Scientist: The target is a helix-turn-helix protein from Alphaproteobacteria: MKTTTGSDDDFETMTPERFRLWRKALGLKQKDAADRLGLKKRMIQYYEKGDRDGRPVEIPKSVRLACFAISSGIDDFNGTGTVVAGAPGQPAPADREPETAGHD

The starting antibody Fv, numbered sequentially along each chain, is: VH: QVQLVQSGAEVKKPGASVKVSCKASGYTSTAAISHWVRQAPGQGLEWMGRIFTFINAVKYAPRLQDRVTMTRDTSTSTVYMELSSLRSEDTAVYYCARLDVTDDDDDDFPLYWGQGTTVTVSS VL: DVVMTQSPLSLPVTLGQPASISCKSSQSLLHSGGQNFLNWFQQRPGQSPRRLIYKASNRASGVPDRFSGSGSGTDFTLKISRVEAEDVGVYYCMQDSLTSSTFGQGTRLEIK

Folding the sequences together gives this model.
Amino acid sequence: MKTTTGSDDDFETMTPERFRLWRKALGLKQKDAADRLGLKKRMIQYYEKGDRDGRPVEIPKSVRLACFAISSGIDDFNGTGTVVAGAPGQPAPADREPETAGHD
Amino acid sequence: QVQLVQSGAEVKKPGASVKVSCKASGYTSTAAISHWVRQAPGQGLEWMGRIFTFINAVKYAPRLQDRVTMTRDTSTSTVYMELSSLRSEDTAVYYCARLDVTDDDDDDFPLYWGQGTTVTVSS
Amino acid sequence: DVVMTQSPLSLPVTLGQPASISCKSSQSLLHSGGQNFLNWFQQRPGQSPRRLIYKASNRASGVPDRFSGSGSGTDFTLKISRVEAEDVGVYYCMQDSLTSSTFGQGTRLEIK
């Protein structure tokens, strides 16, 4: 039975195990995941443990949505037009992409 | 021992679509990334895209993104690649490759390859 | 889009001699965690590809120790210390960034 996402009930949708599998599947060390998410490495460690000093840690909705975006090849969003792949050297595209010659 | 078995060879006319399947059997992890890679006759490898089967996230090669769709059926451990609006230059062997990810301390995850599926597009 | 350029494209080698294949990327493959997201693959005639090296320098399980990878950033090398007959085939580098993957053109290794 798959769990539906996109509601305001964020508590039950991403477990520490699912977060670790996400990171490992992308080949990322915790520091890499932190940099990609714009977080401190310590926060990744808390999310993967599910605990901070004996208290449960919830993975925020913004982080869960960011993980999905990164898995789909989207590294950043500047609030305009077509979403830009965040790989080095790619500019924000126009609404229509030509062939990928000369983008450096 | 994971084995990836792909669907059989296809012959298609220009403008048609093809859907290739790739089924994993044997011991598999619950988390995997499946890639699709094709190779035209006498040519090199071309990455087509990938699907994170455990979260159903896809990324396609930009040259193919308007024509390719990757899906999965977790109950049968099968991934699919569908390529539409076929052209003669889509004639190739299509490979699936699966990276089995585990939640252990070893980050050397095995990468398995299917046997390849020949798709021939001719009028 | 990241462009991967291999050289040479054809590599005739005498049995027992070393071989070296270069791969250059149009963008750095070095991630903030110190890893380079570059793979090397071998494809023997008539077979599916097989991974030799992952993250630039790590030998995949079952790959002979005569294969080694090196390099960082944009410049990478695959070396075979002593070429054997079974090494005939085409070798590909592949970048595996978070956003996409791209193969080099391939280097065909032949015994002369």

Colleague: Every structure and binding outcome here is predicted, and none is measured.

Scientist: VH F52, in CDR-H2, rests against target A25, L26 and S71. Does VH F52I bind more tightly or more loosely?

Colleague: More tightly, by prediction, so it becomes the working design. Isoleucine only grazes those residues, and VL T99 leaves target G73. The smaller side chain may let the Fv settle into a better pose.

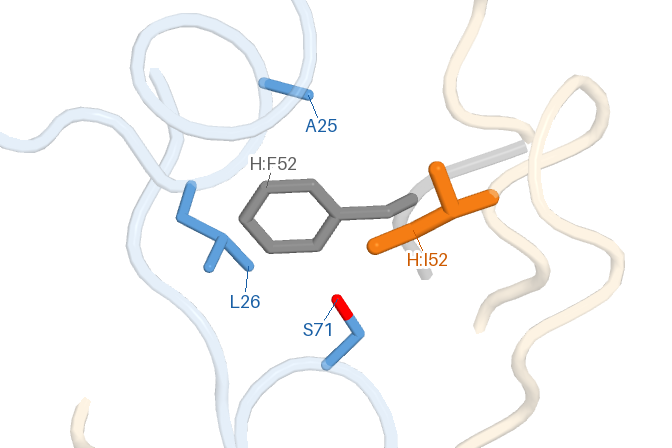
VH F52I is shown with the old side chain gray, the new one orange, and target A25, L26 and S71 blue. Dashes in these pictures mark polar contacts in a single prediction; the text counts only contacts that most of the models share.

Scientist: Next is VH D104K + VL S97Y+S100D. The VH D104 backbone hydrogen-bonds to target K24, while neither serine has a steady contact. Does this improve or worsen binding?

Colleague: It improves predicted binding, and all three carry forward. VH K104 keeps the backbone bond, VL Y97 brushes target R36, and VL D100 brushes target A85. The pose shifts, and VL Q35 gains a hydrogen bond to the target G27 backbone. That may help, but no single substitution can take the credit.

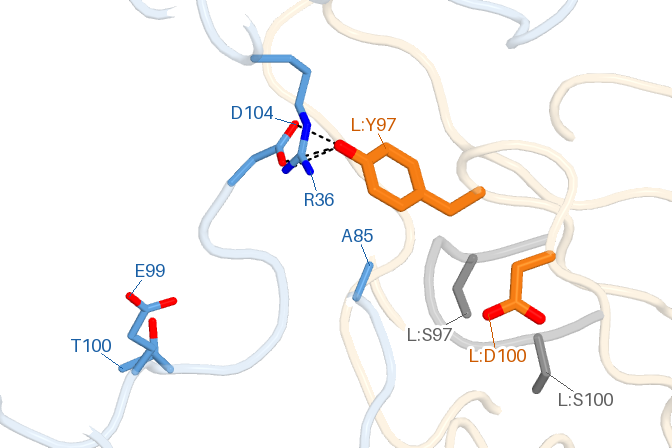
VL S97Y+S100D is shown with target residues including R36 and A85.

Scientist: VH I52 lightly touches target L26 and S71, as VL Y97 does target R36. What is the effect of VH I52V + VL Y97V?

Colleague: Negative, as modelled. VH V52 has no steady contact, and VL V97 lies against target A87 and P88. The altered pose breaks the bond from VL Q35 to target G27, a possible cause.

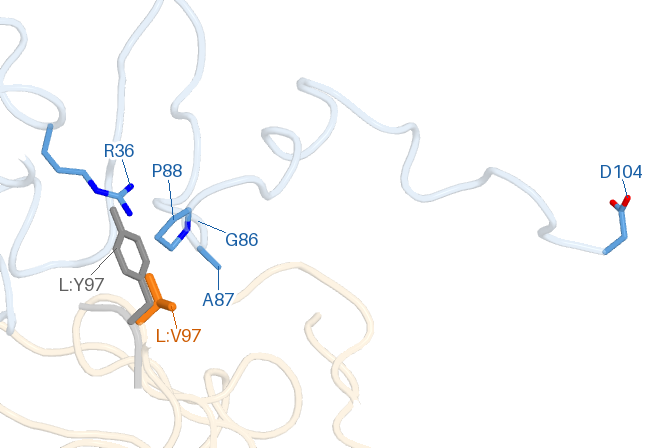
VL Y97V is shown with target residues including R36, A87 and P88.

Scientist: VH R50 hydrogen-bonds to the target S71 backbone, the VH K104 backbone bonds to target K24, and VL Y97 skims target R36. Is VH R50I+K104L + VL Y97P likely to strengthen binding?

Colleague: No, it is predicted to weaken it greatly. No reliable pose emerges, so contacts cannot explain why. Losing the arginine's bond or constraining CDR-L3 with proline could contribute.

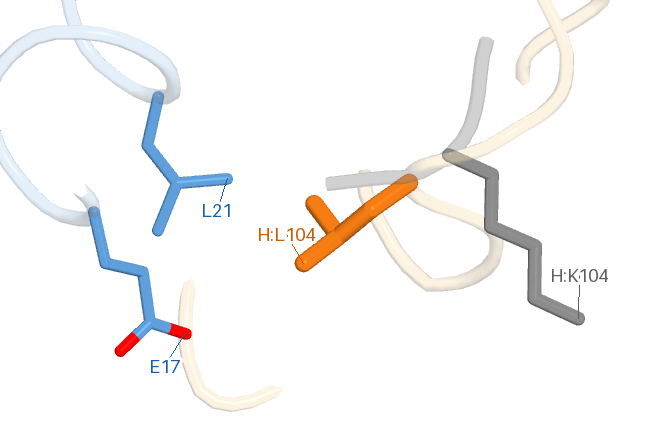
VH K104L is laid onto the earlier design's pose, with target E17 and L21.

Scientist: VH F54 lies on target L21 and A25, and VH V58 just reaches target S71 and S72. Does VH F54S+V58L give better affinity?

Colleague: No, much poorer predicted affinity. VH S54 loses steady contact, while VH L58 touches much as valine does. Removing aromatic cover from a hydrophobic helix face is the likelier cause, though the substitutions are not separated.

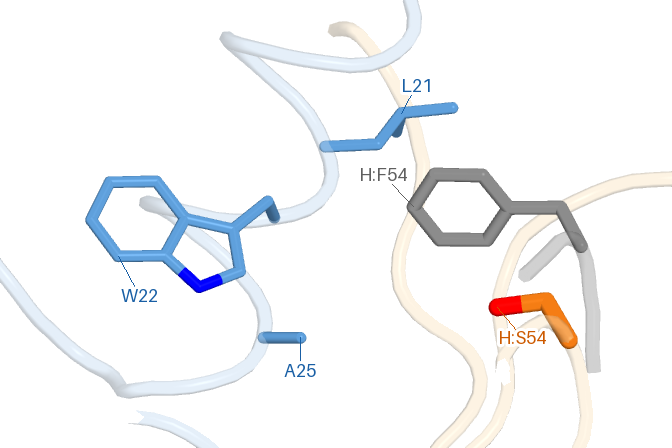
VH F54S is shown with target L21, W22 and A25.

Scientist: VH V101, in CDR-H3, sits against target K24 and A25. Is VH V101Y a downgrade?

Colleague: Yes, a large predicted downgrade. Tyrosine meets target L21 and A25, but both this position and VH F109 lose target K24. The ring seems too bulky for a space that suits valine.

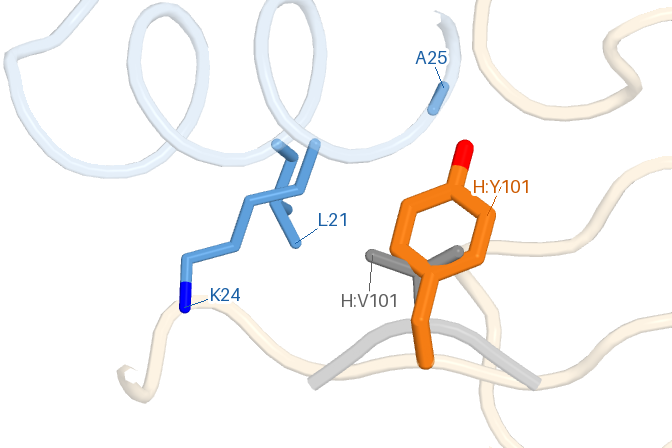
VH V101Y is shown with target L21, K24 and A25.

Scientist: In CDR-L1, the VL G33 backbone hydrogen-bonds to target D32. Is binding tighter or looser with VL G33N?

Colleague: Looser, as computed. Asparagine bonds to target D32 and contacts target K29, but the pose moves. VL S32 loses its bond to target D35, and VL Q35 and VL K55 lose theirs to target G27. Those losses probably outweigh the local gain.

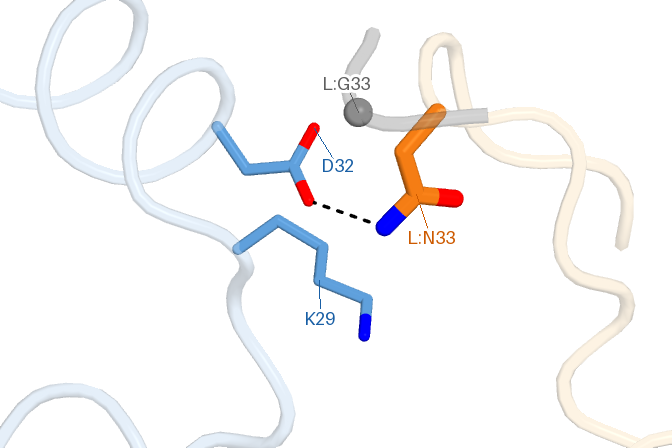
VL G33N is shown with target K29 and D32.

Scientist: VH D105 grazes target K24, and VL S32 hydrogen-bonds to target D32 and D35. Does VH D105S + VL S32V improve or worsen binding?

Colleague: Neither; the prediction looks neutral, so the working design stays. VL V32 trades its bonds for close contact with target D35. Target K24 loses its bond to VH K104 but gains one to the VH S105 backbone, plus salt bridges to VH D103 and VH D106. Gains and losses may cancel.

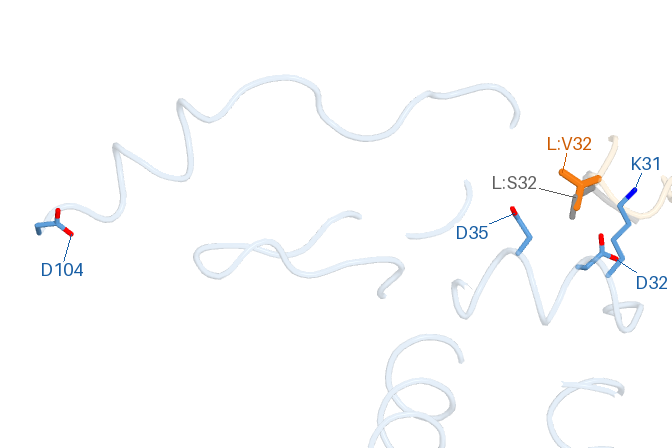
VL S32V is shown with target residues including K31, D32 and D35.

Scientist: VH A57 nestles against target S71. What is the effect of VH A57S?

Colleague: Negative, in the prediction. Serine bonds to the target S71 backbone, but the Fv shifts and VL Q35 loses its bond to target G27. Satisfying the hydroxyl may compromise the fit elsewhere.

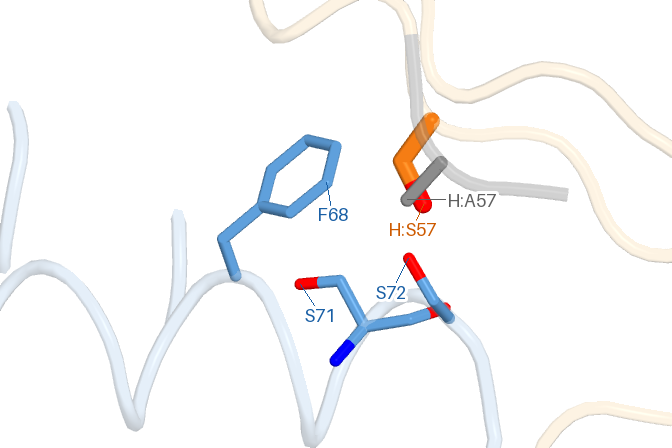
VH A57S is shown with target F68, S71 and S72.

Scientist: VL S28 makes no lasting target contact. Is VL S28T likely to strengthen binding?

Colleague: No, it is expected to be neutral and is not kept. VL L98 gains contact with target R36, but the threonine itself stays unengaged, which probably explains the indifference.

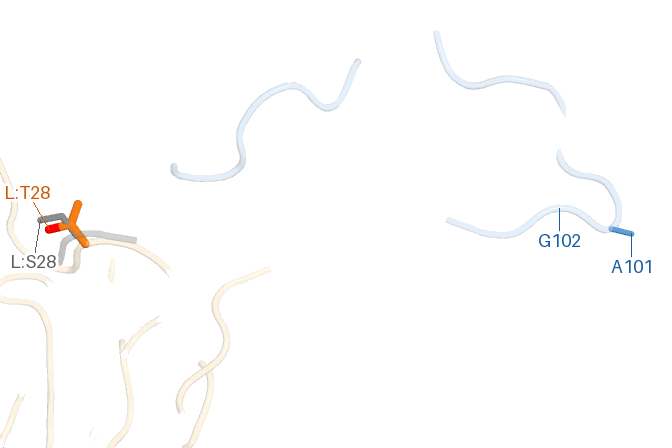
VL S28T is shown with target A101 and G102.

Scientist: VH A31, in CDR-H1, touches target L21. Does VH A31F give better affinity?

Colleague: No, poorer modelled affinity. Phenylalanine covers target L21, W22 and A25, while VH F54 loses its hold on target L21 and A25. The two rings appear to compete for one patch.

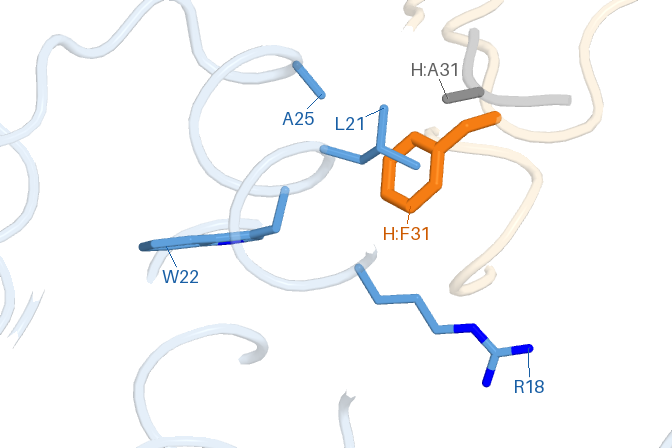
VH A31F is shown with target R18, L21, W22 and A25.

Scientist: Consider VH A57L + VL H31Q+Q35M. VH A57 contacts target S71, and VL H31 skims target D32. VL Q35 bonds to target G27 and D32 and leans on target K29. Is this candidate a downgrade?

Colleague: Yes, a large one by prediction. VH L57 contacts target S71 and S72, and VL Q31 bonds to target D32, but VL M35 keeps only target K29. Methionine cannot replace the amide's hydrogen bonds, and VH F54 also slips off target L21. Either loss may matter.

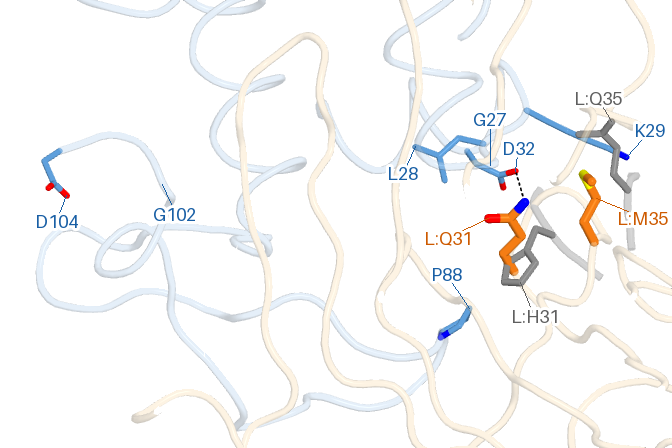
VL H31Q+Q35M is shown with target residues including G27, K29 and D32.

Scientist: VH D103 forms a salt bridge with target R20 but sits near the like-charged target E17. VL F37 rests on target G27. Does VH D103R + VL F37M bind more tightly or more loosely?

Colleague: More loosely, as modelled. Arginine pairs with target E17 and makes a backbone bond to target R20, while methionine only brushes target L26 and G27. VL Q35 and VL K55 lose their bonds to target G27, perhaps outweighing any relief of repulsion.

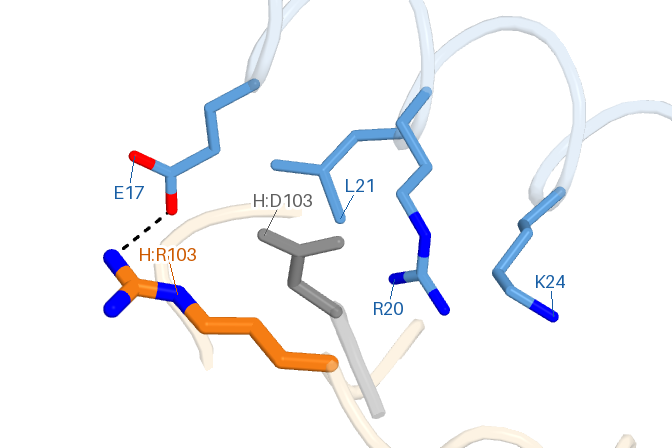
VH D103R is shown with target E17, R20, L21 and K24.

Scientist: VL S28 has no steady partner, while VL S32 bonds to target D32 and D35. Does VL S28T+S32D improve or worsen binding?

Colleague: It worsens predicted binding. The aspartate loses those bonds and puts negative charge beside target D35. Since VL S28T alone looks neutral, VL S32D is probably responsible, plausibly through repulsion.

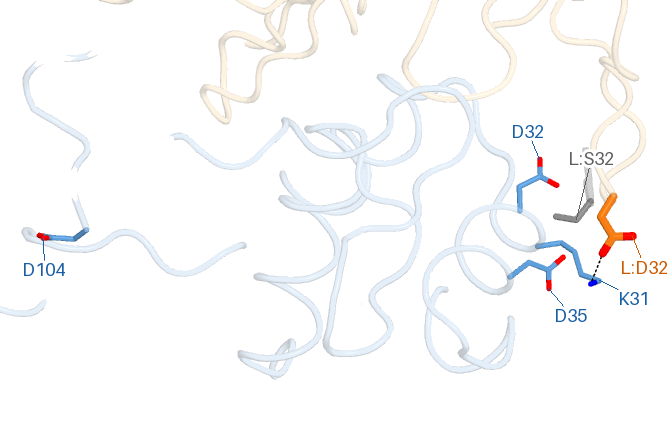
VL S32D is shown with target residues including D32 and D35.

Scientist: VL S32 bonds to those same aspartates, the VL G33 backbone bonds to target D32, and VL L98 grazes target R36 and A85. What is the effect of VL S32Q+G33R+L98Y?

Colleague: Strongly negative, as computed. In a shifted pose, VL Q32 just reaches target P91, VL R33 has no stable partner, and VL Y98 meets target T100. CDR-L1 seems to lose its grip on the aspartates, though blame cannot be assigned to one substitution.

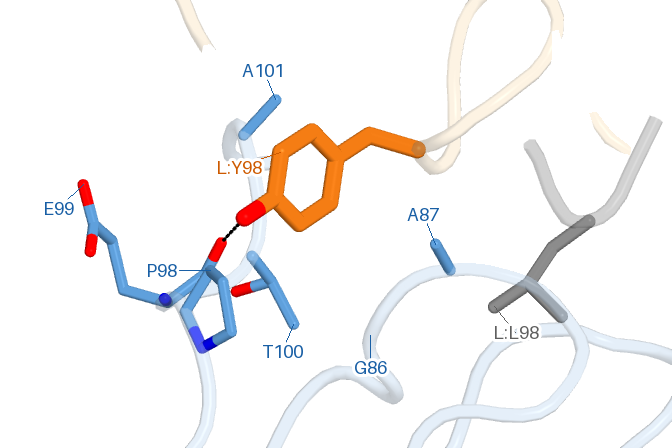
VL L98Y is shown with the old binder laid onto the new pose and target residues including E99 and T100.

Scientist: VH K59 lies against target G73, and VL D100 lightly touches target A85. Is VH K59L + VL D100S likely to strengthen binding?

Colleague: Yes, that is the prediction, and both join the working design. The pose adjusts, VH L59 skims target S72 and G73, and the restored VL S100 has no steady contact. These contacts do not explain the gain, although removing unpaired charges might lower the cost of shedding water.

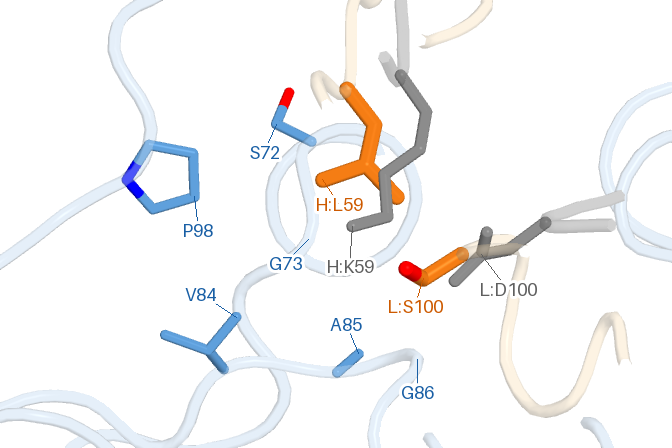
VH K59L + VL D100S is shown with target residues including S72, G73 and A85.

Scientist: VH V58 grazes target S71 and S72, VL Q35 bonds to target G27 and contacts target K29, and VL Y97 now rests on target P88. Does VH V58M + VL Q35Y+Y97S give better affinity?

Colleague: No, poorer predicted affinity. VH M58 keeps the light contacts, and VL Y35 bonds to target G27, K29 and D32, but VL S97 loses target P88. Losing that ring against proline may outweigh the added bonds, though nothing isolates it.

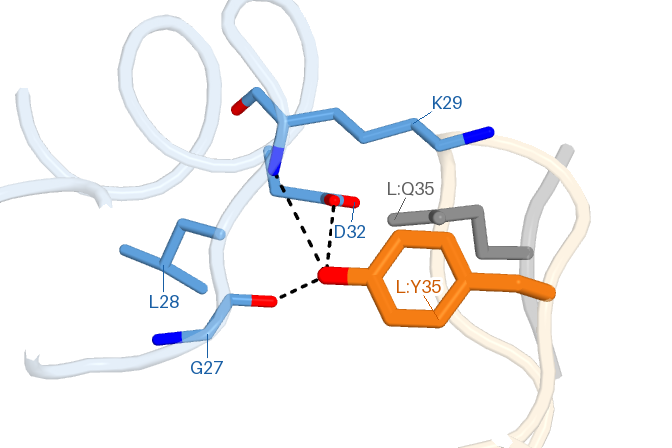
VL Q35Y is shown with target G27, L28, K29 and D32.

Scientist: Which candidate ranks best overall?

Colleague: The one carrying VH F52I+K59L+D104K + VL S97Y. Its predicted binding is far better than the start's, and its interface is confidently modelled.

Its sequence is: VH: QVQLVQSGAEVKKPGASVKVSCKASGYTSTAAISHWVRQAPGQGLEWMGRIITFINAVLYAPRLQDRVTMTRDTSTSTVYMELSSLRSEDTAVYYCARLDVTDKDDDDFPLYWGQGTTVTVSS VL: DVVMTQSPLSLPVTLGQPASISCKSSQSLLHSGGQNFLNWFQQRPGQSPRRLIYKASNRASGVPDRFSGSGSGTDFTLKISRVEAEDVGVYYCMQDYLTSSTFGQGTRLEIK

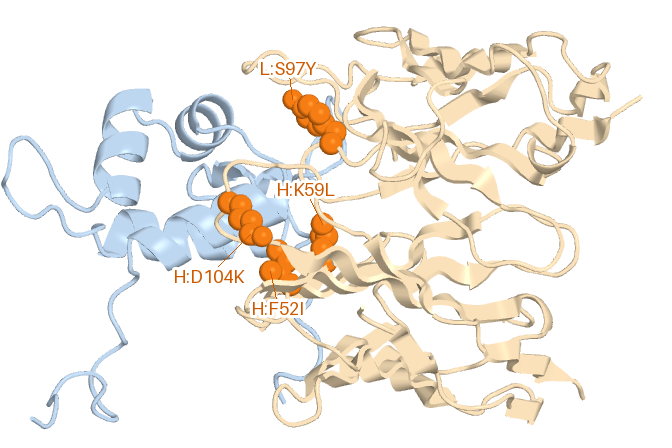
The final complex is shown with the target pale blue, the binder pale orange, and side chains that differ from the start as orange spheres.

Scientist: What does this target want from a binder?

Colleague: On the target helix bearing L21, K24 and A25, the predictions favor hydrophobic cover from aromatic VH F54 and VH F109, with compact VH A31 and VH V101. VH D103 supplies a salt bridge to target R20. Around target S71, they favor hydrogen-bonding VH R50, small VH A57 and isoleucine over phenylalanine at VH 52.

The target G27 backbone appears to want hydrogen-bond donors, supplied by VL Q35 and VL K55, with VL F37 alongside. Small, uncharged VL S32 and VL G33 suit target D32 and D35. VH L59, VH K104 and VL Y97 are favored only as parts of combinations.

The predictions argue against large rings at VH 31 or VH 101, negative charge at VL 32, and new local contacts that cost established ones elsewhere.